A nanobody against a DUF4348 domain

The binder covers a surface of mixed chemistry on a DUF4348 domain-containing protein from Prevotellaceae: strands bearing isoleucine, methionine and tyrosine, bordered by loops with several acidic residues. All structures and binding effects here are model predictions, and experiments might disagree.

Target: MTGKTTFYDFFKKFASDSCFQRKHILFPLKIIYEGYDYEETDSILHISKSDWIYTNFNDSIIDGQKIMLKVDTMTHTVILKGYDSGIYMKYLFKTDKRSWILFQIDDYSN

Starting nanobody: QVQLVESGGGLVQAGGSLRLSCAASGITLSRYYNGWYRQAPGKERELVAGISGGDGNTYYADSVKGRFTISRDNAKNTVYLQMNSLKPEDTAVYYCAAYRSLIRLPIYWGQGTQVTVSS

This is the structural model for those sequences.
């Protein structure tokens, strides 16, 4: 019996358990913006644990937007795409001890 | 150099109204999605109302639909939350936020303003 959780089983809990979600994020969390250039905003930002907002990845509507979710178990990446909006975000995970941790978000939204 | 400053909080009796304001400097609010979040003691911070940058589309949490209205005055670079028919469960610290993407990644936060609704 291994003590290591598969990414898929890890993400099922990460997706919908707020305490577990916050505990499995590397803070300060790096966010890379690949989209629109706006001179007032850096392309790389970091957010603190206190600024993290719980996200239920099982919801098909988040903040009023229809969302499609794809879990890529080969690259350990969770992709959120807007159904008819410009949302396009990648949540990047890596192994951490015998589990997983969210370490970066790449935001391609337009 | 970016500041979001909330005002308009306070103590109000149930059934009453308050209008929150969030004045921005250092950014142009209409180029961002703007939102009001709230956090009650012991609870997660939640999105209450949002307004899109370009087209002004609005979003409301189910718990406030029909009672709260978000709006933006681009000339004053200010976003508002009109809160009517207030209930004790609306008691929270209310935060103004600006974010580039629609999903839970606020870039800028205000300091918060307390709203207390007495029965």
């Amino acid at each position: 019996m291994t003590g290591k959780t598969t990414f898929y089983d890890f993400f099922k809990k990460f997706a919908s358990d707020s305490c577990f979600q916050r505990k499995h994020i590397l803070f300060p969390l790096k966010i890379i913006y690949e989209g629109y250039d706006y001179e007032e905003t850096d392309s790389i930002l970091h957010i603190s644990k206190s600024d993290w907002i719980y996200t239920n990845f099982n919801d098909s509507i988040i903040d009023g937007q229809k969302i499609m979710l794809k879990v890529d178990t080969m690259t350990h990446t969770v992709i959120l795409k807007g159904y008819d909006s410009g949302i396009y975000m990648k949540y990047l995970f890596k192994t951490d001890k015998r589990s997983w941790i969210l370490f970066q978000i790449d935001d391609y939204s337009n | 150099q970016v500041q979001l400053v909330e005002s308009g909080g306070g103590l109000v009796q149930a059934g009453g109204s308050l209008r929150l304001s969030c004045a921005a400097s250092g950014i142009t609010l209409s180029r961002y999605y703007n939102g009001w979040y709230r956090q009650a003691p012991g609870k997660e911070r939640e999105l209450v109302a949002g307004i899109s940058g370009g087209d002004g589309n609005t979003y409301y949490a189910d718990s406030v639909k029909g009672r709260f209205t978000i709006s933006r005055d681009n000339a004053k670079n200010t976003v508002y939350l009109q809160m009517n028919s207030l209930k004790p469960e609306d008691t929270a610290v209310y935060y103004c936020a600006a974010y580039r993407s629609l999903i839970r990644l606020p870039i800028y936060w205000g300091q918060g303003t307390q709203v207390t609704v007495s029965s």

Numbering runs sequentially along each chain. Edited residues always belong to the binder, and the residues they touch belong to the target. Each round is compared with the parent sequence, the best design up to that point.

Round 1. Y59 in CDR2 rests on the target's D63 and G64. In CDR3, R100 touches Y33, and I107 touches Y33 and L45. Will Y59H+R100K+I107L let the binder engage the target more strongly?

Result: No, predicted binding is about as strong, and the parent stays. All three keep their partners, and K100 adds hydrogen bonds to T41 and the D42 backbone. Similar side chains seem to do similar work here.

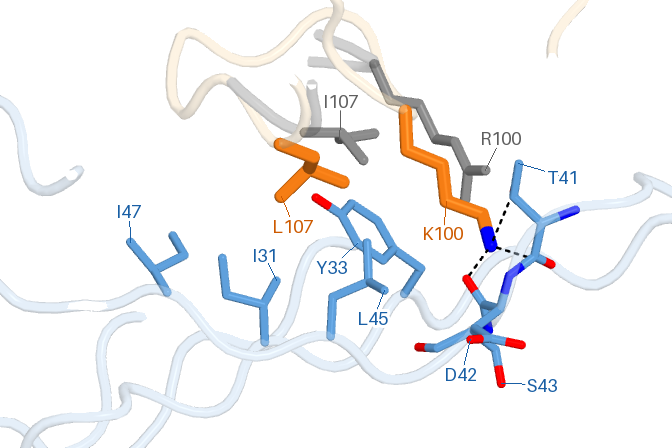
R100K and I107L near Y33, T41, D42 and L45, with old side chains gray, new ones orange and target residues blue. Throughout, dashed lines are the polar contacts of just the one model drawn; a bond that most other predictions lack is treated as absent in the text.

Round 2. In CDR1, I27 lies against the target's E40 and Y32 against Y38. Is the I27M+Y32S variant a stronger or weaker binder than the parent sequence?

Result: Weaker, by prediction, and it is dropped. The variant cannot be placed reliably on the target. Losing the ring at 32 may remove useful packing, though methionine could share the blame.

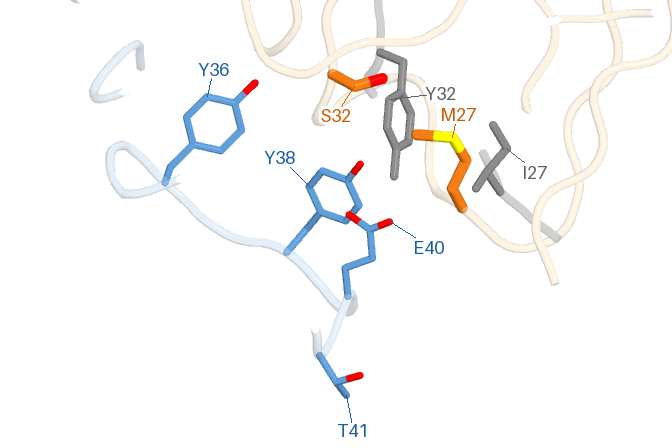
Y32S and I27M beside the target's Y36, Y38 and E40.

Round 3. Binder Y32 touches Y38, and R100 touches Y33. R104 in CDR3 lies along I53 and I62, hydrogen-bonds to the Y54 backbone and forms a salt bridge with D63. Would you expect Y32H+R100L+R104T to loosen the binder's hold?

Result: Yes, the modelled hold loosens, so the parent stays. No dependable binding arrangement emerges. R104T is a plausible cause, since threonine has neither arginine's reach nor its charge.

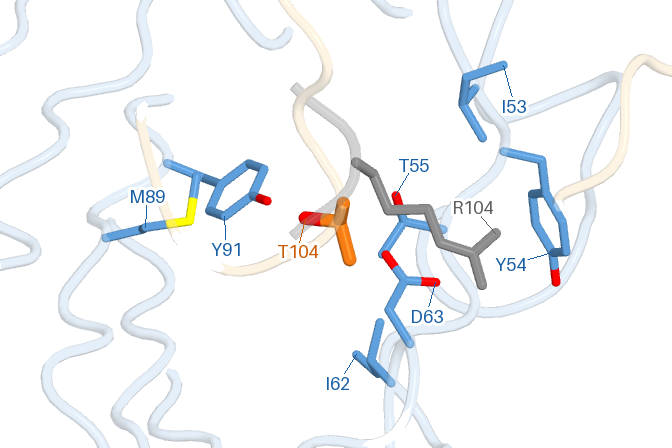
R104T near the target's I53, Y54, I62 and D63.

Round 4. G56 in CDR2 has no lasting partner. In CDR3, L102 touches Q65, while I103 nestles among I62, I67, L80, I87 and M89. How does G56D+L102Y+I103T affect affinity?

Result: Predicted affinity decreases, and the edits are discarded. The binder's placement is uncertain, but a smaller, polar threonine probably suits the greasy pocket around 103 poorly.

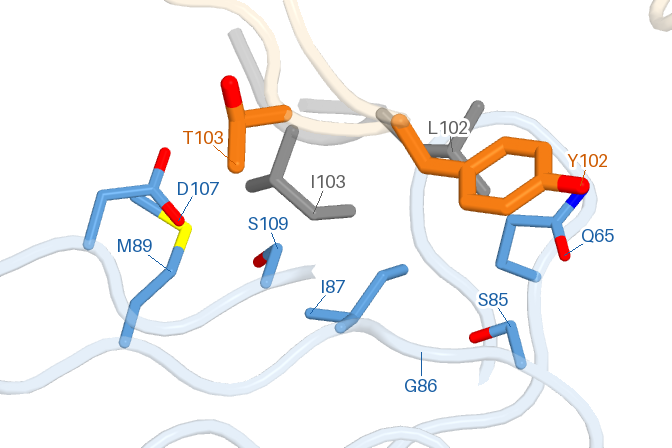
I103T and L102Y near the target's Q65, I87 and M89.

Round 5. R31 in CDR1 touches the target's Y38, L102 touches Q65, and I107 touches Y33 and L45. Does R31K+L102Y+I107T improve binding?

Result: No, it is computed to be roughly neutral, and the parent stays. K31 only grazes E40, Y102 rests on I87, and T107 keeps both partners while hydrogen-bonding to Y33. Tyrosine is tolerated at 102 here, which shifts suspicion for round 4 toward its other two edits.

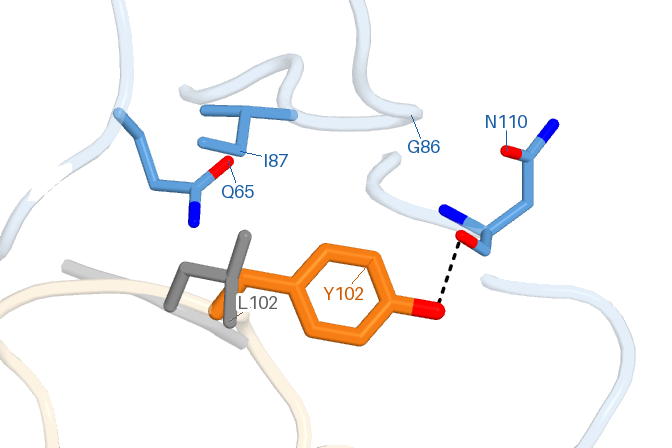
L102Y among the target's Q65, G86, I87 and N110.

Round 6. G53 in CDR2 makes no steady contact. In CDR3, S101 hydrogen-bonds to the target's D107, and L102 touches Q65. Will G53S+S101T+L102S let the binder engage the target more strongly?

Result: Yes, far more strongly in the prediction, and this becomes the parent sequence. S102 takes over the bond to D107 and sits against M89. T101 meets G86, I87 and N110, hydrogen-bonding to the N110 backbone, while S53 has no steady partner. Two small hydroxyl side chains apparently suit this polar rim of the pocket, though no single edit can be credited.

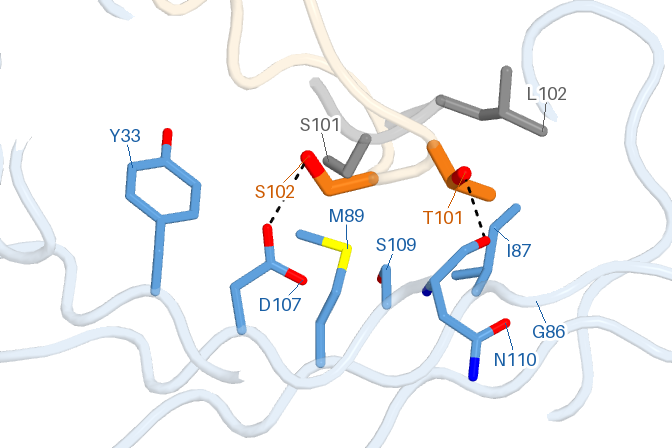
S101T and L102S beside the target's G86, I87, M89, D107 and N110.

Round 7. Y59 rests on the target's D63 and G64, S102 meets M89 and bonds to D107, and L105 in CDR3 sits against I31, M89 and I105. Is the Y59F+S102G+L105F variant stronger or weaker than the new parent?

Result: Much weaker, as modelled, and it is set aside. F59 keeps its partners, but glycine loses the D107 bond. F105 trades M89 for I47 and W52, and binder T101 leaves G86 and I87. The missing hydroxyl and the bulkier ring may both unsettle the loop.

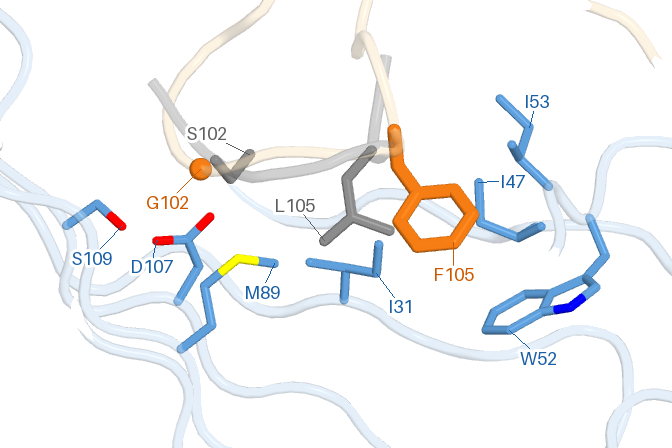
L105F and S102G near the target's I31, W52, M89 and D107.

Round 8. T101 touches G86, I87 and N110, S102 touches M89 and D107, and P106 in CDR3 rests on I53. Would you expect T101V+S102T+P106T to loosen the hold?

Result: Yes, it is predicted to loosen, and the parent stays. The binder docks differently, with V101 on I31, T102 on I53 and T106 lacking a steady partner. Valine has threonine's shape without its hydroxyl, so lost hydrogen bonding may contribute.

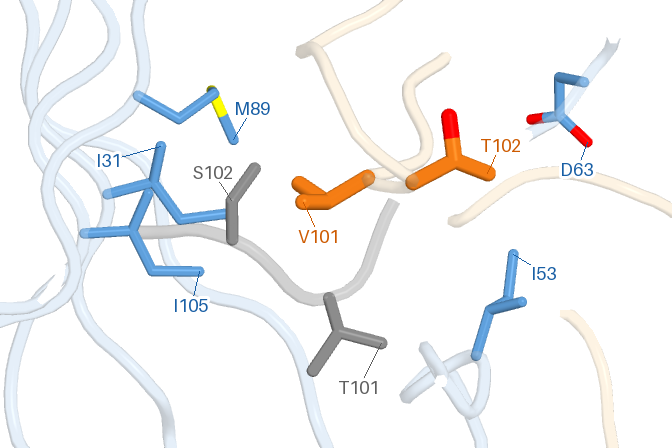
T101V and S102T near the target's I31, I53 and M89, with the two designs superimposed.

Round 9. In the current parent, R100 only brushes the target's Y36, while L105 touches I31, M89 and I105. What does R100K+L105V do to affinity?

Result: Computed affinity decreases sharply, so neither edit is kept. K100 lies on Y33 and Y38, V105 no longer reaches I105, and binder T101 loses G86 and I87. Since R100K was part of a neutral set in round 1, underfilling the site at 105 is the likelier cause.

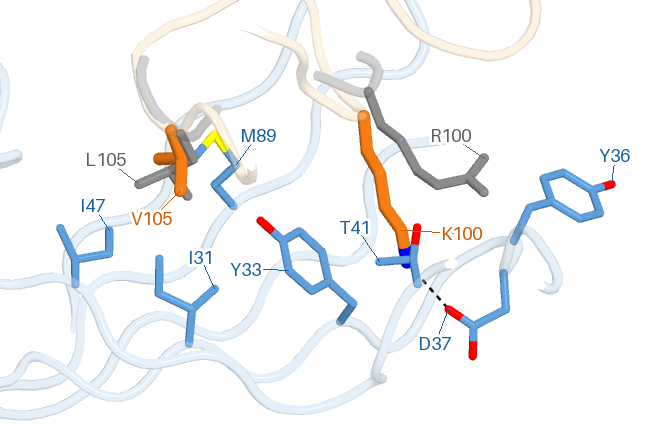
L105V and R100K near the target's I31, Y33, Y36 and M89.

Round 10. Binder R31 and R100 make only glancing contact, with D37 and Y36 respectively. Does R31A+R100D improve binding?

Result: No, predicted binding is far worse, and the parent stays. No reliable placement is found. The slight original contacts do not explain this, but removing two positive charges and adding a negative one near an acidic target loop might.

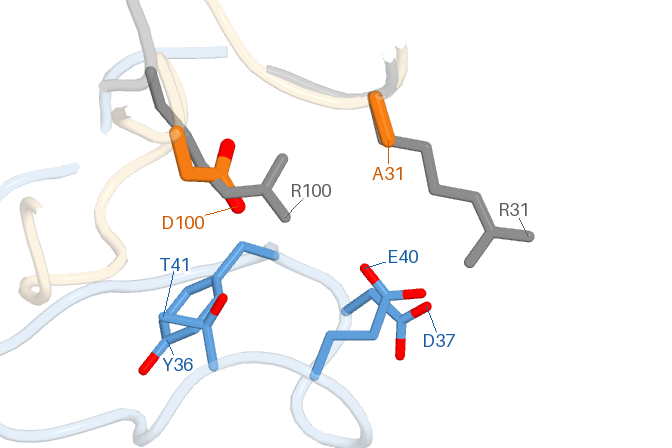
R100D and R31A near the target's Y36, D37 and E40, with the variant overlaid on the parent's position.

Round 11. Again R31 skims the target's D37 and R100 skims Y36. Will R31P+R100G let the binder engage the target more strongly?

Result: No, far less strongly in the model, and the variant, whose position is unresolved, is dropped. No acid is added this time, which suggests that losing the arginines is itself costly. Proline and glycine could also alter the loops' shapes.

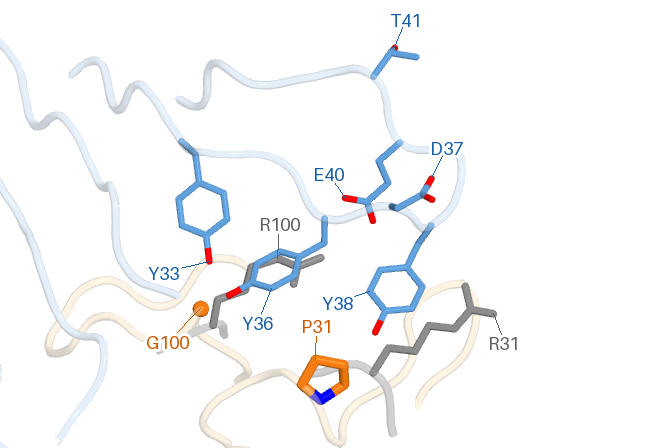
R100G and R31P near the target's Y36, D37, Y38 and E40.

Round 12. T101 bonds to the target's N110 backbone, R104 pairs with D63 and bonds to the Y54 backbone, and L105 touches I31, M89 and I105. Is the T101N+R104Y+L105F variant a stronger or weaker binder?

Result: It is predicted to be much weaker, with no trustworthy docking, and the parent stays. Tyrosine cannot form the salt bridge, and phenylalanine at 105 also featured in round 7, so several causes are possible.

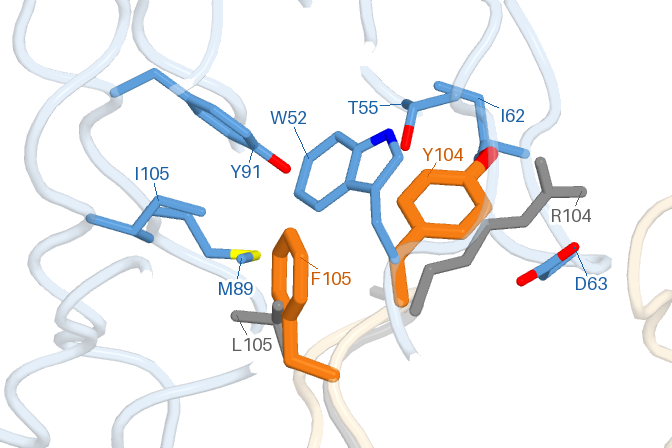
L105F and R104Y near the target's W52, I62, D63 and M89.

Round 13. L105 sits against the target's I31, M89 and I105, and I107 now rests on T41. Would you expect L105W+I107S to loosen the hold?

Result: Yes, the computed hold loosens greatly, and the edits are discarded. W105 reaches W52 and I53 and hydrogen-bonds to Y91, but leaves M89. S107 only grazes Y33 and L45, and binder T101 loses G86, I87 and its N110 bond. The large ring seems to gain contacts at the expense of the loop's fit.

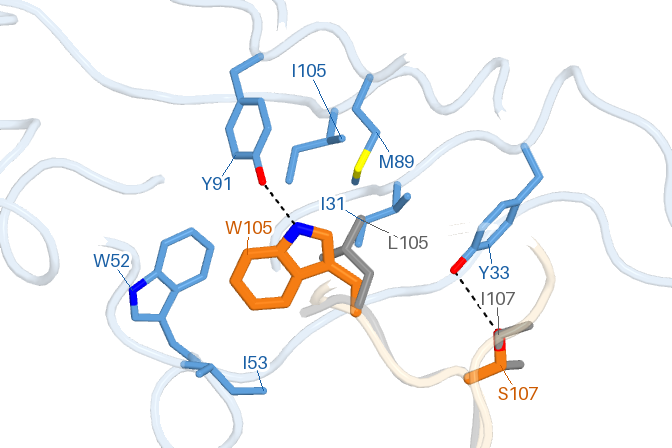
L105W and I107S among the target's I31, Y33, W52 and Y91.

Round 14. Y32 now hydrogen-bonds to the target's T41, T101 to the N110 backbone and S102 to D107. How does Y32F+T101Q+S102G affect affinity?

Result: Modelled affinity decreases, and the parent stays. F32 lies against Y38, E40 and T41, while Q101 and G102 only skim the surface. Each edit removes a hydroxyl and its hydrogen bond, which likely explains the loss.

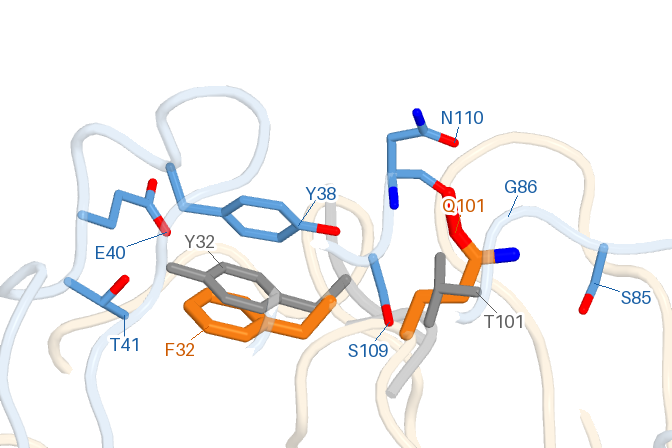
T101Q and Y32F near the target's Y38, T41, G86 and N110.

Round 15. Y32 bonds to the target's T41, T101 fits against G86, I87 and N110, and P106 rests on I53. Does Y32F+T101Y+P106L improve binding?

Result: No, binding is expected to be far worse, and the variant is dropped. Its placement is too uncertain to read contacts from. Tyrosine may be too large at 101, though the other edits could contribute.

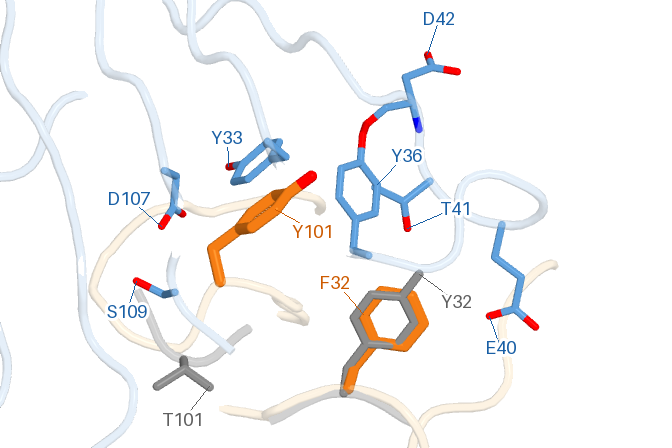
T101Y and Y32F near the target's Y33, T41 and D107, with the variant overlaid on the parent's position.

Round 16. P106 touches the target's I53, and I107 touches T41. Will P106V+I107L let the binder engage the target more strongly?

Result: Yes, more strongly by prediction, and this becomes the parent sequence. V106 only brushes L45 and I53, L107 rests on Y33, and binder R31 gains a salt bridge with E39. I107L brought no evident gain in round 1's set, so the benefit may depend on releasing proline's backbone constraint or on the round 6 edits.

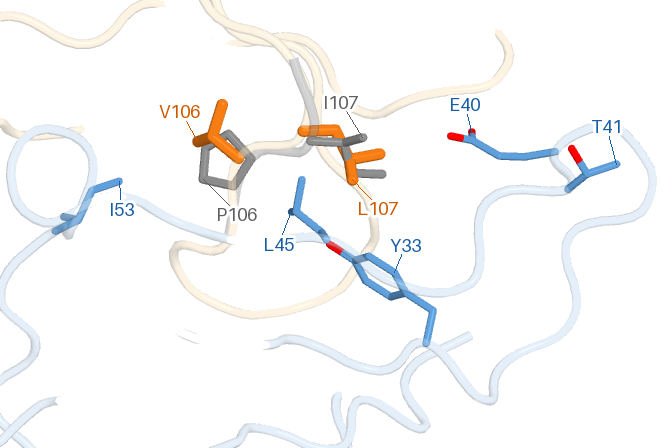
I107L and P106V near the target's Y33, T41, L45 and I53.

Round 17. Y32 now just grazes the target's E40, while I103 sits among I62, Q65, I67, I87 and M89. Is the Y32T+I103F variant stronger or weaker than this parent?

Result: Much weaker, as computed, so the parent stays. T32 has no steady partner. F103 reaches L80 but loses Q65 and I67, and binder T101 loses G86, I87 and its N110 bond. The ring probably fits the pocket poorly, although Y32T may also matter.

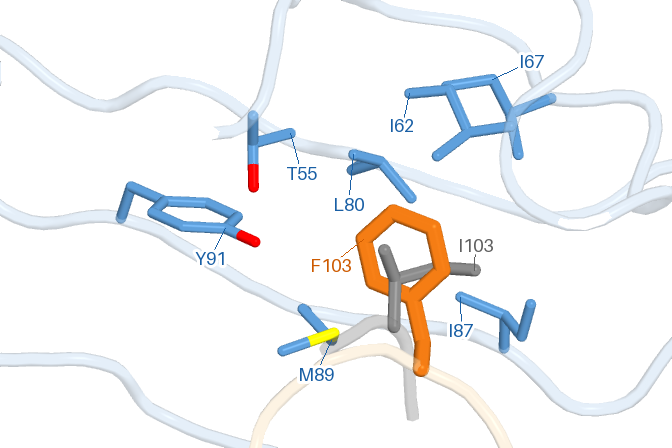
I103F among the target's I62, I67, L80, I87 and M89.

The best design is that of round 16, carrying G53S+S101T+L102S+P106V+I107L. It is predicted to bind far better than the start, with a confidently modelled interface.

Final nanobody: QVQLVESGGGLVQAGGSLRLSCAASGITLSRYYNGWYRQAPGKERELVAGISSGDGNTYYADSVKGRFTISRDNAKNTVYLQMNSLKPEDTAVYYCAAYRTSIRLVLYWGQGTQVTVSS

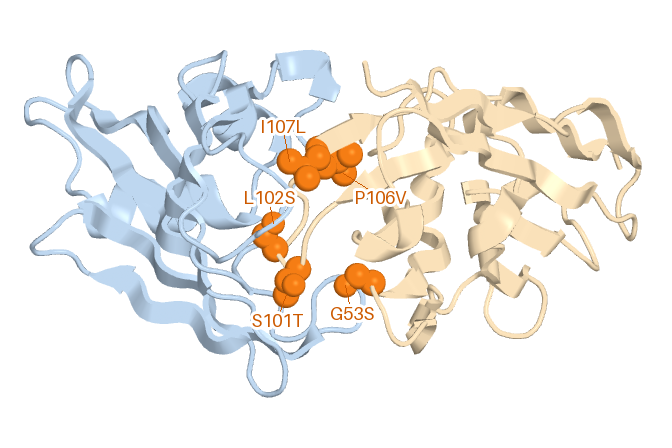
The final complex, with the target pale blue, the binder pale orange and the changed side chains as orange spheres.

The predictions favor a binder whose CDR3 carries the interface with closely sized side chains. They favor isoleucine at 103 for the pocket formed by the target's I62, I67, I87 and M89, and leucine at 105 against I31, M89 and I105. Around these, they favor threonine at 101 and serine at 102 bonding to the N110 backbone and D107, arginine at 104 pairing with D63, and valine at 106 together with leucine at 107, which lies on Y33. Binder Y37 and W109 cover the target's I53, and binder E44 pairs with R22.

Because edits came in groups, the cautions are inferences. The predictions argue against aromatic or smaller residues at 103 and 105, against losing the hydroxyls at 101 and 102, and against replacing binder Y32 or R104. They also discourage removing both positive charges at 31 and 100, beside the target's acidic loop.